# Side-chain replacements in a minibinder against the Victivallis tail terminator

The starting design was a 90-residue minibinder that lay against the tail terminator from Victivallis, mainly through its third and fourth helices and a loop.

Target sequence: MMIDEIEVELKLTEWAADVLGLAIDSGIYRGSIPSGARSGVAVMLHEEIRDATLRPSTYNVQILGKFAGDDARDDALRMRARLAAAVPRFGVTVDGVTFTAIQPRGGGEPYRADDDGEIKTYMSVNLLVSVLTNRP

Starting binder: DVRKEAFSILEPIKKKNPKLYKKIYKLVKALFKLKAFPASGGFDPDDKEDNLLKQAKLLSDIYELFEENGYDKKFVNKLMKIFNRFFRAR

Predicted complex (target, then binder):
């Protein structure tokens, strides 16, 4: 078993960065959006789906956008549109990590909420992401 | 026809490695029997998790079987793109 979930989350963030046209650690982040960023996108690897018959390792993944400013809703909808055009995606390798499937699962509805005294627009997109476990 | 395109890529294996071909053919046929993804906005909340998991397992089994038999990632990813076109929403 060669799964390093931190590496998987990072390489998935690299894939998402390319899809969304964002720079890692400037507009898109592994794991969480920094508290000082008014806008940003986070790629979060959640729980592994535990099915005794399932190989490869499959994870619940959330891509969460937080957008500030006058264009916030448009930014959220653009995120949704780019991700919708990119999935499902099969057989993609990012710097040694192979994702056999990146599958749409839900989300994609913008919502507004207060964040540090400012109303932000959020976009949550949920994926199932499957990673090869048998090879480095 | 995307199915014909996939089997066309597999056809040279039939003579070269008939044991591999038999296993791959069975997996690819099973893959094509799965329901297509819903097309509603790309993120339909009613997606059936069981079908998604079955799809992921079949894709991974196909990938691993090719790697075990010496095919490089470039070849397998080409085939995966064909499967992708079959299953893309719309």
């Amino acid at each position: 078993m060669m799964i390093d979930e931190i590496e998987v989350e990072l390489k998935l963030t690299e894939w998402a960065a390319d899809v969304l046209g964002l720079a890692i650690d400037s507009g898109i982040y592994r794991g969480s959006i920094p508290s000082g960023a008014r806008s940003g996108v986070a790629v979060m690897l959640h729980e592994e789906i535990r099915d005794a018959t399932l190989r490869p390792s499959t994870y619940n993944v959330q891509i969460l956008g937080k957008f500030a400013g006058d264009d916030a809703r448009d930014d959220a909808l653009r995120m949704r549109a780019r991700l919708a055009a990119a999935v499902p995606r099969f057989g993609v390798t990012v710097d040694g990590v192979t994702f056999t499937a990146i599958q749409p699962r839900g989300g994609g509805e913008p919502y507004r909420a207060d964040d540090d005294g400012e109303i932000k627009t959020y976009m949550s997109v949920n994926l199932l992401v499957s990673v090869l476990t048998n090879r480095p | 026809d995307v199915r014909k395109e996939a089997f066309s890529i597999l056809e040279p294996i039939k003579k070269k490695n008939p044991k591999l071909y038999k296993k791959i053919y069975k997996l690819v046929k099973a893959l094509f029997k799965l329901k297509a993804f819903p097309a509603s906005g790309g993120f339909d909340p009613d997606d059936k998790e069981d079908n998604l998991l079955k799809q992921a397992k079949l894709l991974s089994d196909i990938y691993e079987l090719f790697e075990e038999n010496g095919y490089d990632k470039k070849f397998v990813n080409k085939l995966m793109k064909i499967f992708n076109r079959f299953f893309r929403a719309r």

Binder Q55, L59, M80, F83, N84 and F87 gathered around target F90, on a strand. In the loop, binder F43 nestled among target R80, L83, A84, V87, P104, G106 and V125. Binder L52 and Q55 hydrogen-bonded to target Q103, while binder E49 and E64 formed salt bridges with target R105 and R55, respectively.

All structures and binding effects here were computed, and none was tested experimentally. Each round was built on, and compared with, the best design so far, called the reference. Replacements always refer to the binder.

## Round 1: D47→E and F83→Y

The predicted call for D47→E with F83→Y was weaker binding than the reference. Binder D47 had grazed target R105, whereas E47 found no lasting partner. Y83 rested on target F90 as the phenylalanine had, with no new interaction to show for its hydroxyl. Small gains and losses elsewhere left the cause unclear.

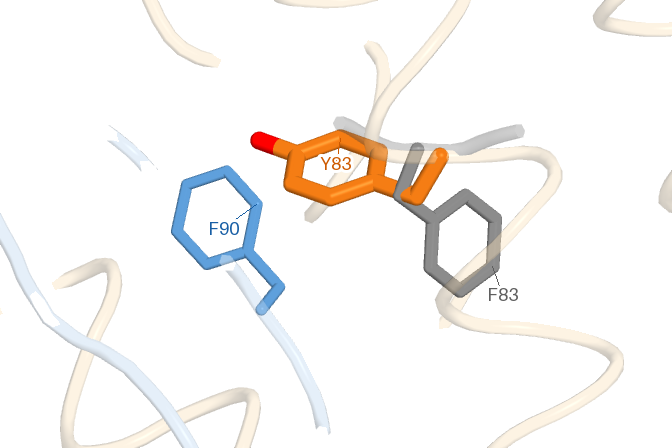
F83→Y beside target F90, with the old side chain gray, the new one orange and target residues blue. Here and below, any dashes link polar atoms that lie close in one sampled model; only those that persist from model to model count as bonds in the text.

## Round 2: D47→Y and M80→E

Under D47→Y and M80→E, the modeled interaction was disfavored. Binder Y47 made no stable contact. M80 had covered target F90 and G91, but E80 reached only G91, and binder Y63 lost target T98 and L132. A carboxylate is costly to bury beside an aromatic ring, which may explain the decline.

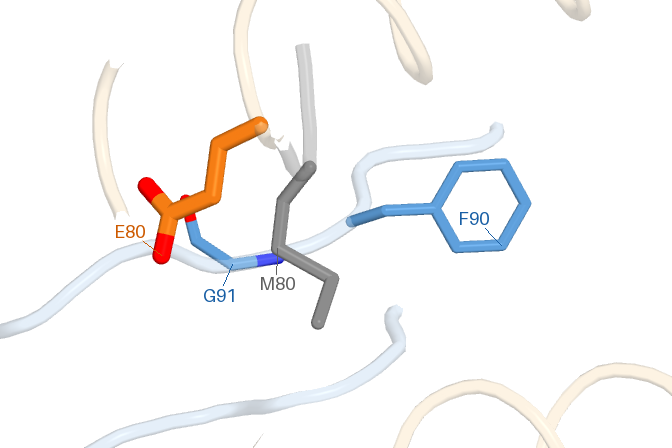
M80→E with target F90 and G91.

## Round 3: L53→M and A56→T

With L53→M and A56→T, the binder was expected to bind worse. Binder M53 kept target I49 and added L128, while T56 hydrogen-bonded to target Q103, which alanine had only brushed. However, binder L52 lost its backbone hydrogen bond to that glutamine, and binder Q55 left target F90. The branched threonine may have crowded a close-fitting spot.

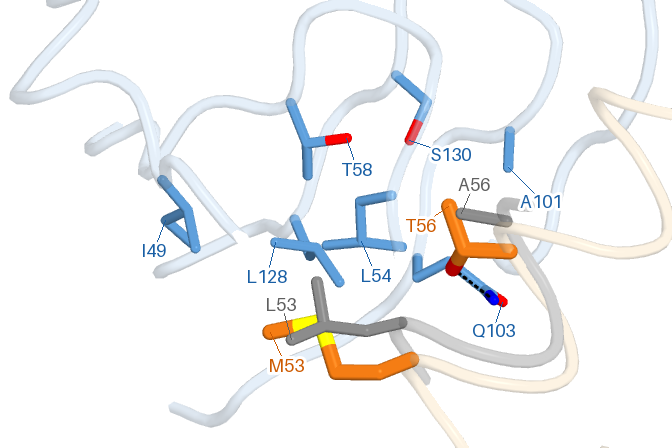
A56→T and L53→M near target I49, Q103 and L128.

## Round 4: E64→S and E68→V

The E64→S, E68→V variant seemed, in the model, to bind less strongly than the reference. Binder E64 had paired with target R55 and leaned on L132, but the short serine hardly reached R55. Position 68 had no persistent contact in either form. Losing a long side chain's reach at 64 was a plausible cause, though not an isolated one.

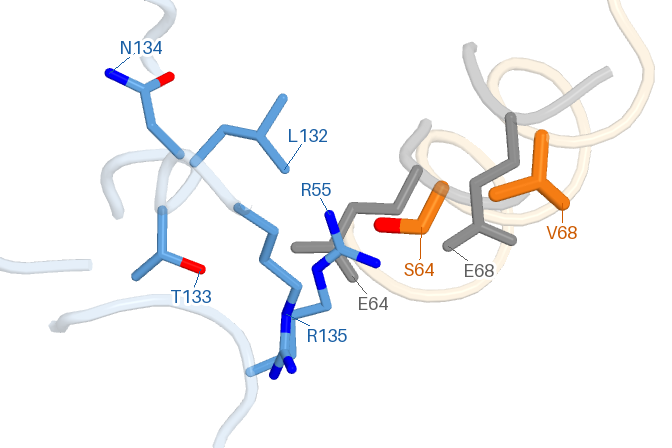
E64→S and E68→V near target R55 and L132.

## Round 5: F43→Y and R88→F

Placed in the reference, F43→Y and R88→F were predicted to be unfavorable. Binder Y43 gave up most of the phenylalanine's pocket, keeping target G106 and hydrogen-bonding to the backbone of G107. Its hydroxyl probably suited that largely nonpolar recess poorly. Binder F88 still touched target P88 but could not repeat arginine's hydrogen bond to the target A85 backbone.

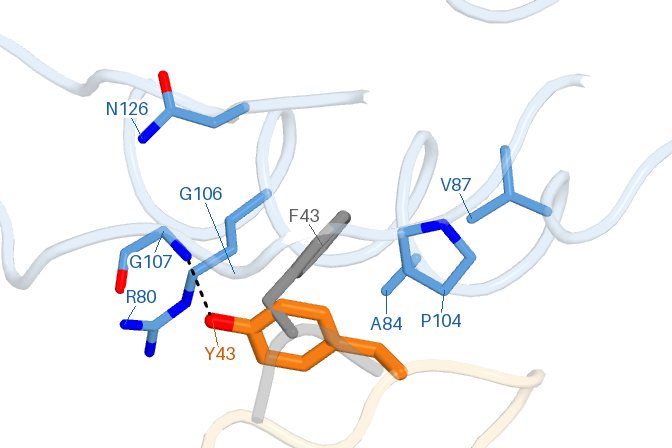
F43→Y with target R80, A84, V87, P104, G106 and G107.

## Round 6: K57→E and Y63→F

For K57→E with Y63→F, the computed verdict was weakened binding. Binder K57 had lain against target T53, which E57 merely skimmed. F63 retained the tyrosine's contacts with target T98, T100 and L132 and added G91. The visible loss was therefore at 57, although the missing hydroxyl could also have mattered.

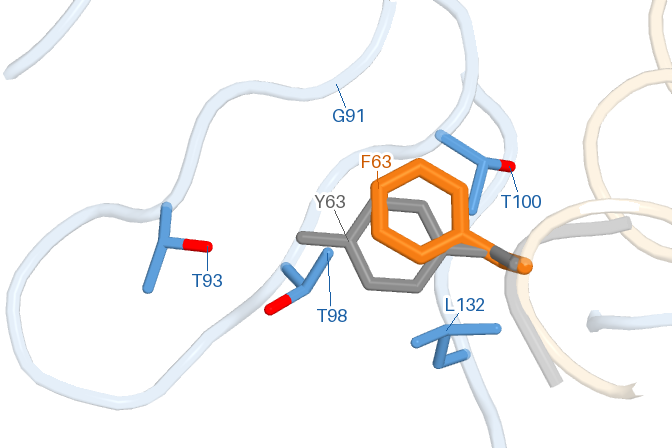
Y63→F with target G91, T98, T100 and L132.

## Round 7: L52→I and F87→Y

In the L52→I, F87→Y variant, interaction was predicted to be disfavored. Binder I52 preserved leucine's contacts with target Q103 and L128, and Y87 stayed on target F90. Elsewhere, binder F43 gained a backbone hydrogen bond to target R105, but binder F83 lost target F90 and binder R88 lost target P88. The replaced residues' own contacts did not explain the result.

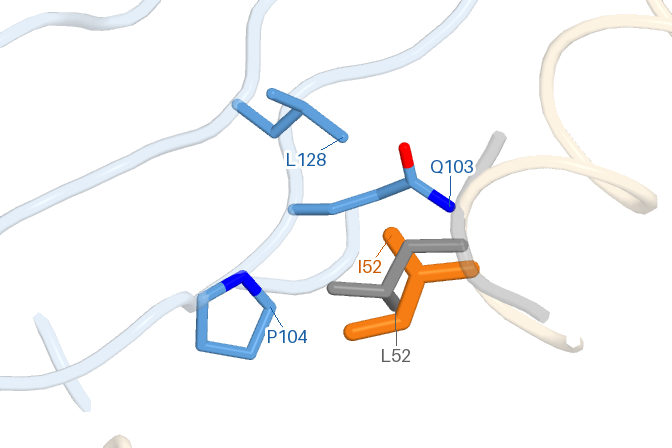
L52→I with target Q103, P104 and L128.

## Round 8: L31→F and E64→R

Once L31→F and E64→R were made, the binder was expected to bind better. Binder L31, on the second helix, had made no lasting contact, whereas F31 reached target F90. Binder L59 also picked up target T100. Binder R64 gave up the salt bridge and target L132, lying against target R55 despite their like charges.

The added aromatic packing may have outweighed that repulsion, or the arginines may have stacked acceptably. Both replacements were carried into the new reference.

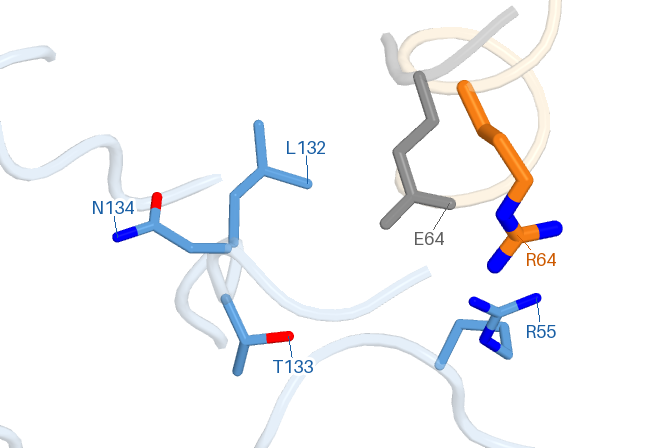
E64→R near target R55 and L132.

## Round 9: P38→W and S60→V

The P38→W, S60→V variant appeared to bind less strongly in the prediction. Binder W38, like the proline, stayed off the target, and V60 only skimmed target P56, where serine had fitted closely. Binder F43 also lost target R80, L83 and A84. Removing proline may have unsettled the loop that positioned it.

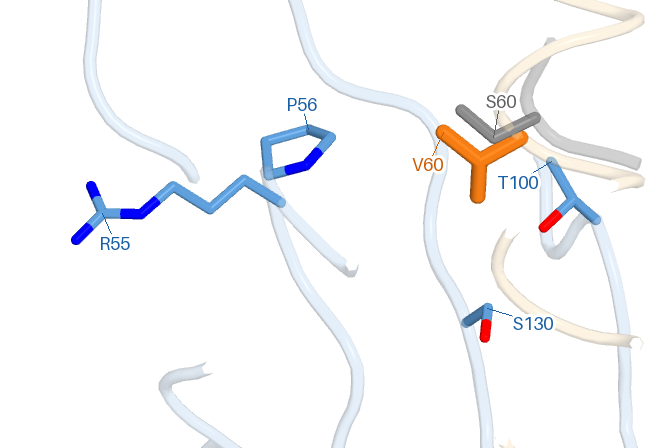
S60→V near target R55, P56 and T100.

## Round 10: L52→I and R88→Q

Added to the reference, L52→I and R88→Q seemed inconsequential for predicted binding, and neither was kept. Isoleucine again reproduced leucine's contacts. Binder Q88 lost arginine's hold on target A85, A86 and P88, while binder K57 traded target T53 for a salt bridge to target D51. Either the arginine contributed little or such shifts compensated.

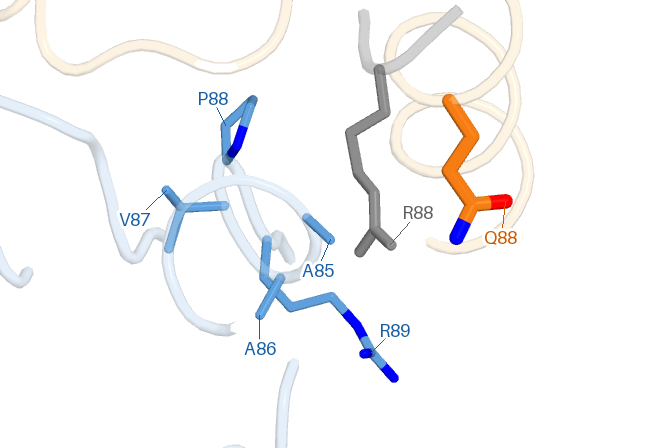
R88→Q with target A85, A86 and P88.

## Round 11: N77→Q and F87→Y

The modeled call for N77→Q with F87→Y was improved binding. In the reference, binder N77 only grazed target G91; glutamine, one carbon longer, hydrogen-bonded to its backbone. Binder Y87 spanned target P88 as well as F90, and binder K73 moved from target T98 to L132.

Both replacements were carried forward. Since F87→Y had also appeared in the unfavorable pair of round 7, any benefit from it probably depended on context.

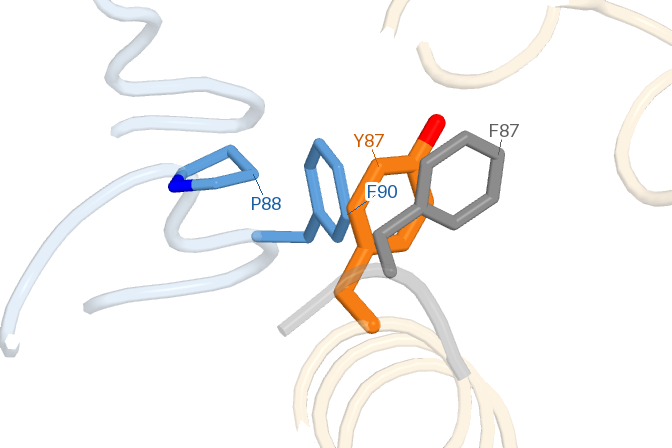
F87→Y with target P88 and F90.

## Round 12: F43→Y and Q77→N

Under F43→Y and Q77→N, the computed interaction was disfavored. Binder Y43 lost target R80, L83, A84 and V125, settling along target P104 to G106 with backbone hydrogen bonds to R105 and G106. Binder N77 lost the bond to target G91. The new polar contacts apparently did not make up for these losses.

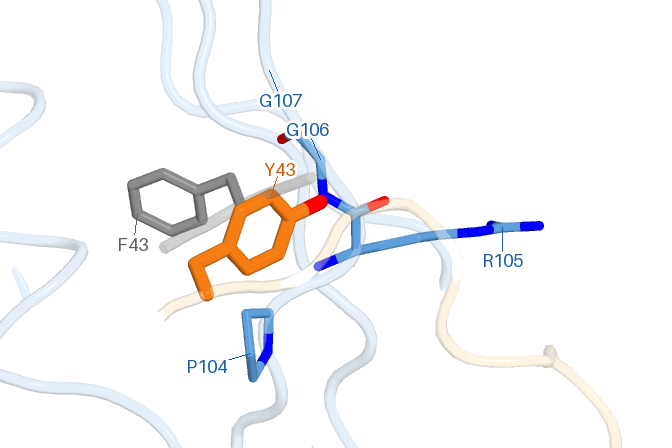
F43→Y near target P104, R105 and G106, with the old binder laid onto the new pose.

## Round 13: F43→Y and Y63→N

With F43→Y and Y63→N, the binder was expected to bind far worse. Binder Y43 now held no stable contact at all. N63 kept target T100 but lost T98 and L132, and binder K73 also left target L132. Weakening two separate aromatic anchors at once could account for the size of the drop.

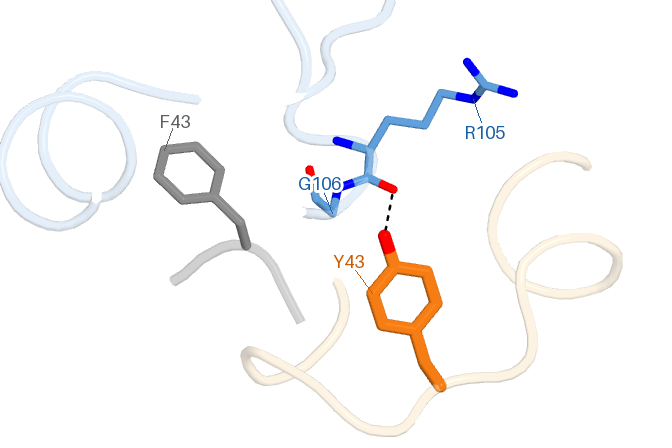
F43→Y near target R105 and G106, with the old binder laid onto the new pose.

## Round 14: D61→E and M80→F

The D61→E, M80→F variant seemed, by computation, to bind less strongly. Position 61 remained away from the target, and binder F80 covered target F90 and G91 as methionine had. Binder S60 gained a hydrogen bond to target T100, while binder K73 lost target L132. A rigid ring may have fitted less comfortably than flexible methionine, but the contacts gave no clear answer.

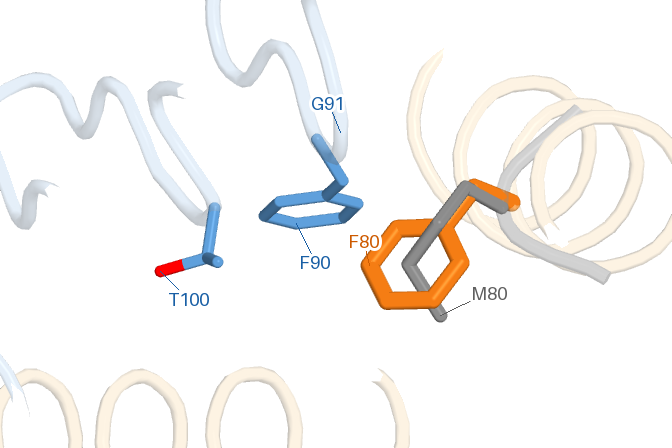
M80→F with target F90, G91 and T100.

## Round 15: S60→T and Y87→D

Introduced together, S60→T and Y87→D were predicted to be unfavorable. Binder T60 exchanged packing on target P56 for a hydrogen bond to T100, and binder R64 came away from target R55. Binder D87 kept target F90 but lost P88. Both charge beside that ring and branching at 60, as with valine earlier, were plausible costs.

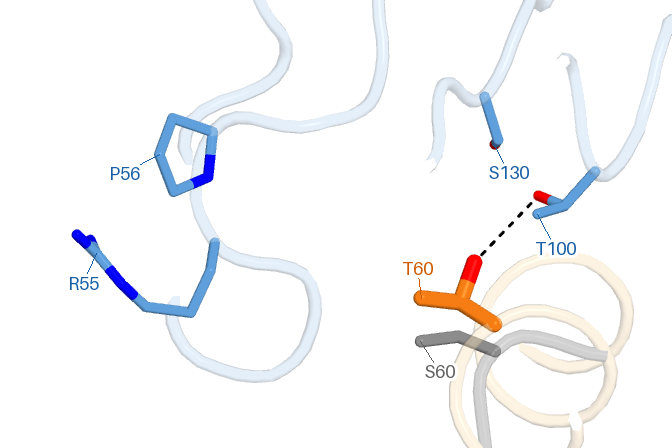
S60→T near target R55, P56 and T100.

## Round 16: F43→L and E49→R

For F43→L with E49→R, predicted binding was about unchanged, so the reference stayed. Unlike tyrosine, binder L43 held onto target R80, L83, A84 and V125, and it made a backbone hydrogen bond to target G106. Binder R49 lost the salt bridge to target R105. This suggested that the pocket needed nonpolar bulk more than a ring, though opposing effects could have canceled.

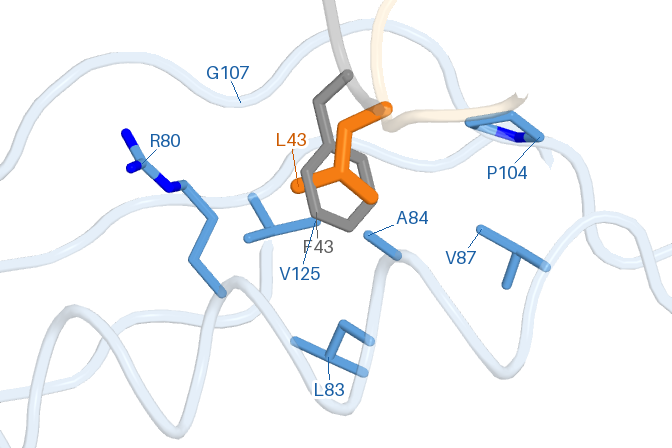
F43→L with target R80, L83, A84, P104 and V125.

## The resulting design

The best design came from round 11 and carried L31→F, E64→R, N77→Q and F87→Y. It was predicted to bind far better than the start, with a confidently modeled interface.

Final binder: DVRKEAFSILEPIKKKNPKLYKKIYKLVKAFFKLKAFPASGGFDPDDKEDNLLKQAKLLSDIYRLFEENGYDKKFVQKLMKIFNRFYRAR

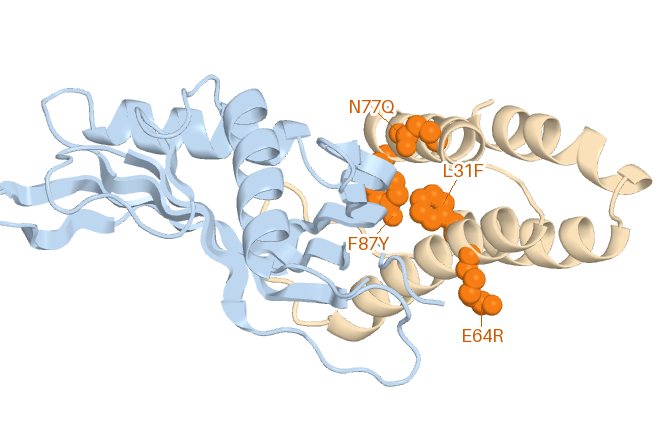
The whole final complex, with the target pale blue, the binder pale orange and the side chains that differ from the start as orange spheres.

## What this target wants from a binder

The predictions favored a largely nonpolar enclosure around target F90, built from binder F31, L59, M80, F83 and Y87 and edged by binder Q55 and N84. They also favored phenylalanine, or possibly leucine, at binder 43 for the pocket by target L83, A84 and V125, and an aromatic ring at binder 63 over target T98, T100 and L132.

The preferred designs kept hydrogen bonds from binder L52 and Q55 to target Q103, and glutamine at binder 77 reached the target G91 backbone. Small residues appeared to suit binder 56 and 60. The starting salt bridges seemed negotiable, each being absent from a variant that held level or improved.

The models argued against tyrosine at binder 43, acidic residues at 80 or 87, a short polar residue at 63, and branching at 56 or 60. Because replacements always came in pairs, each of these preferences remained an inference.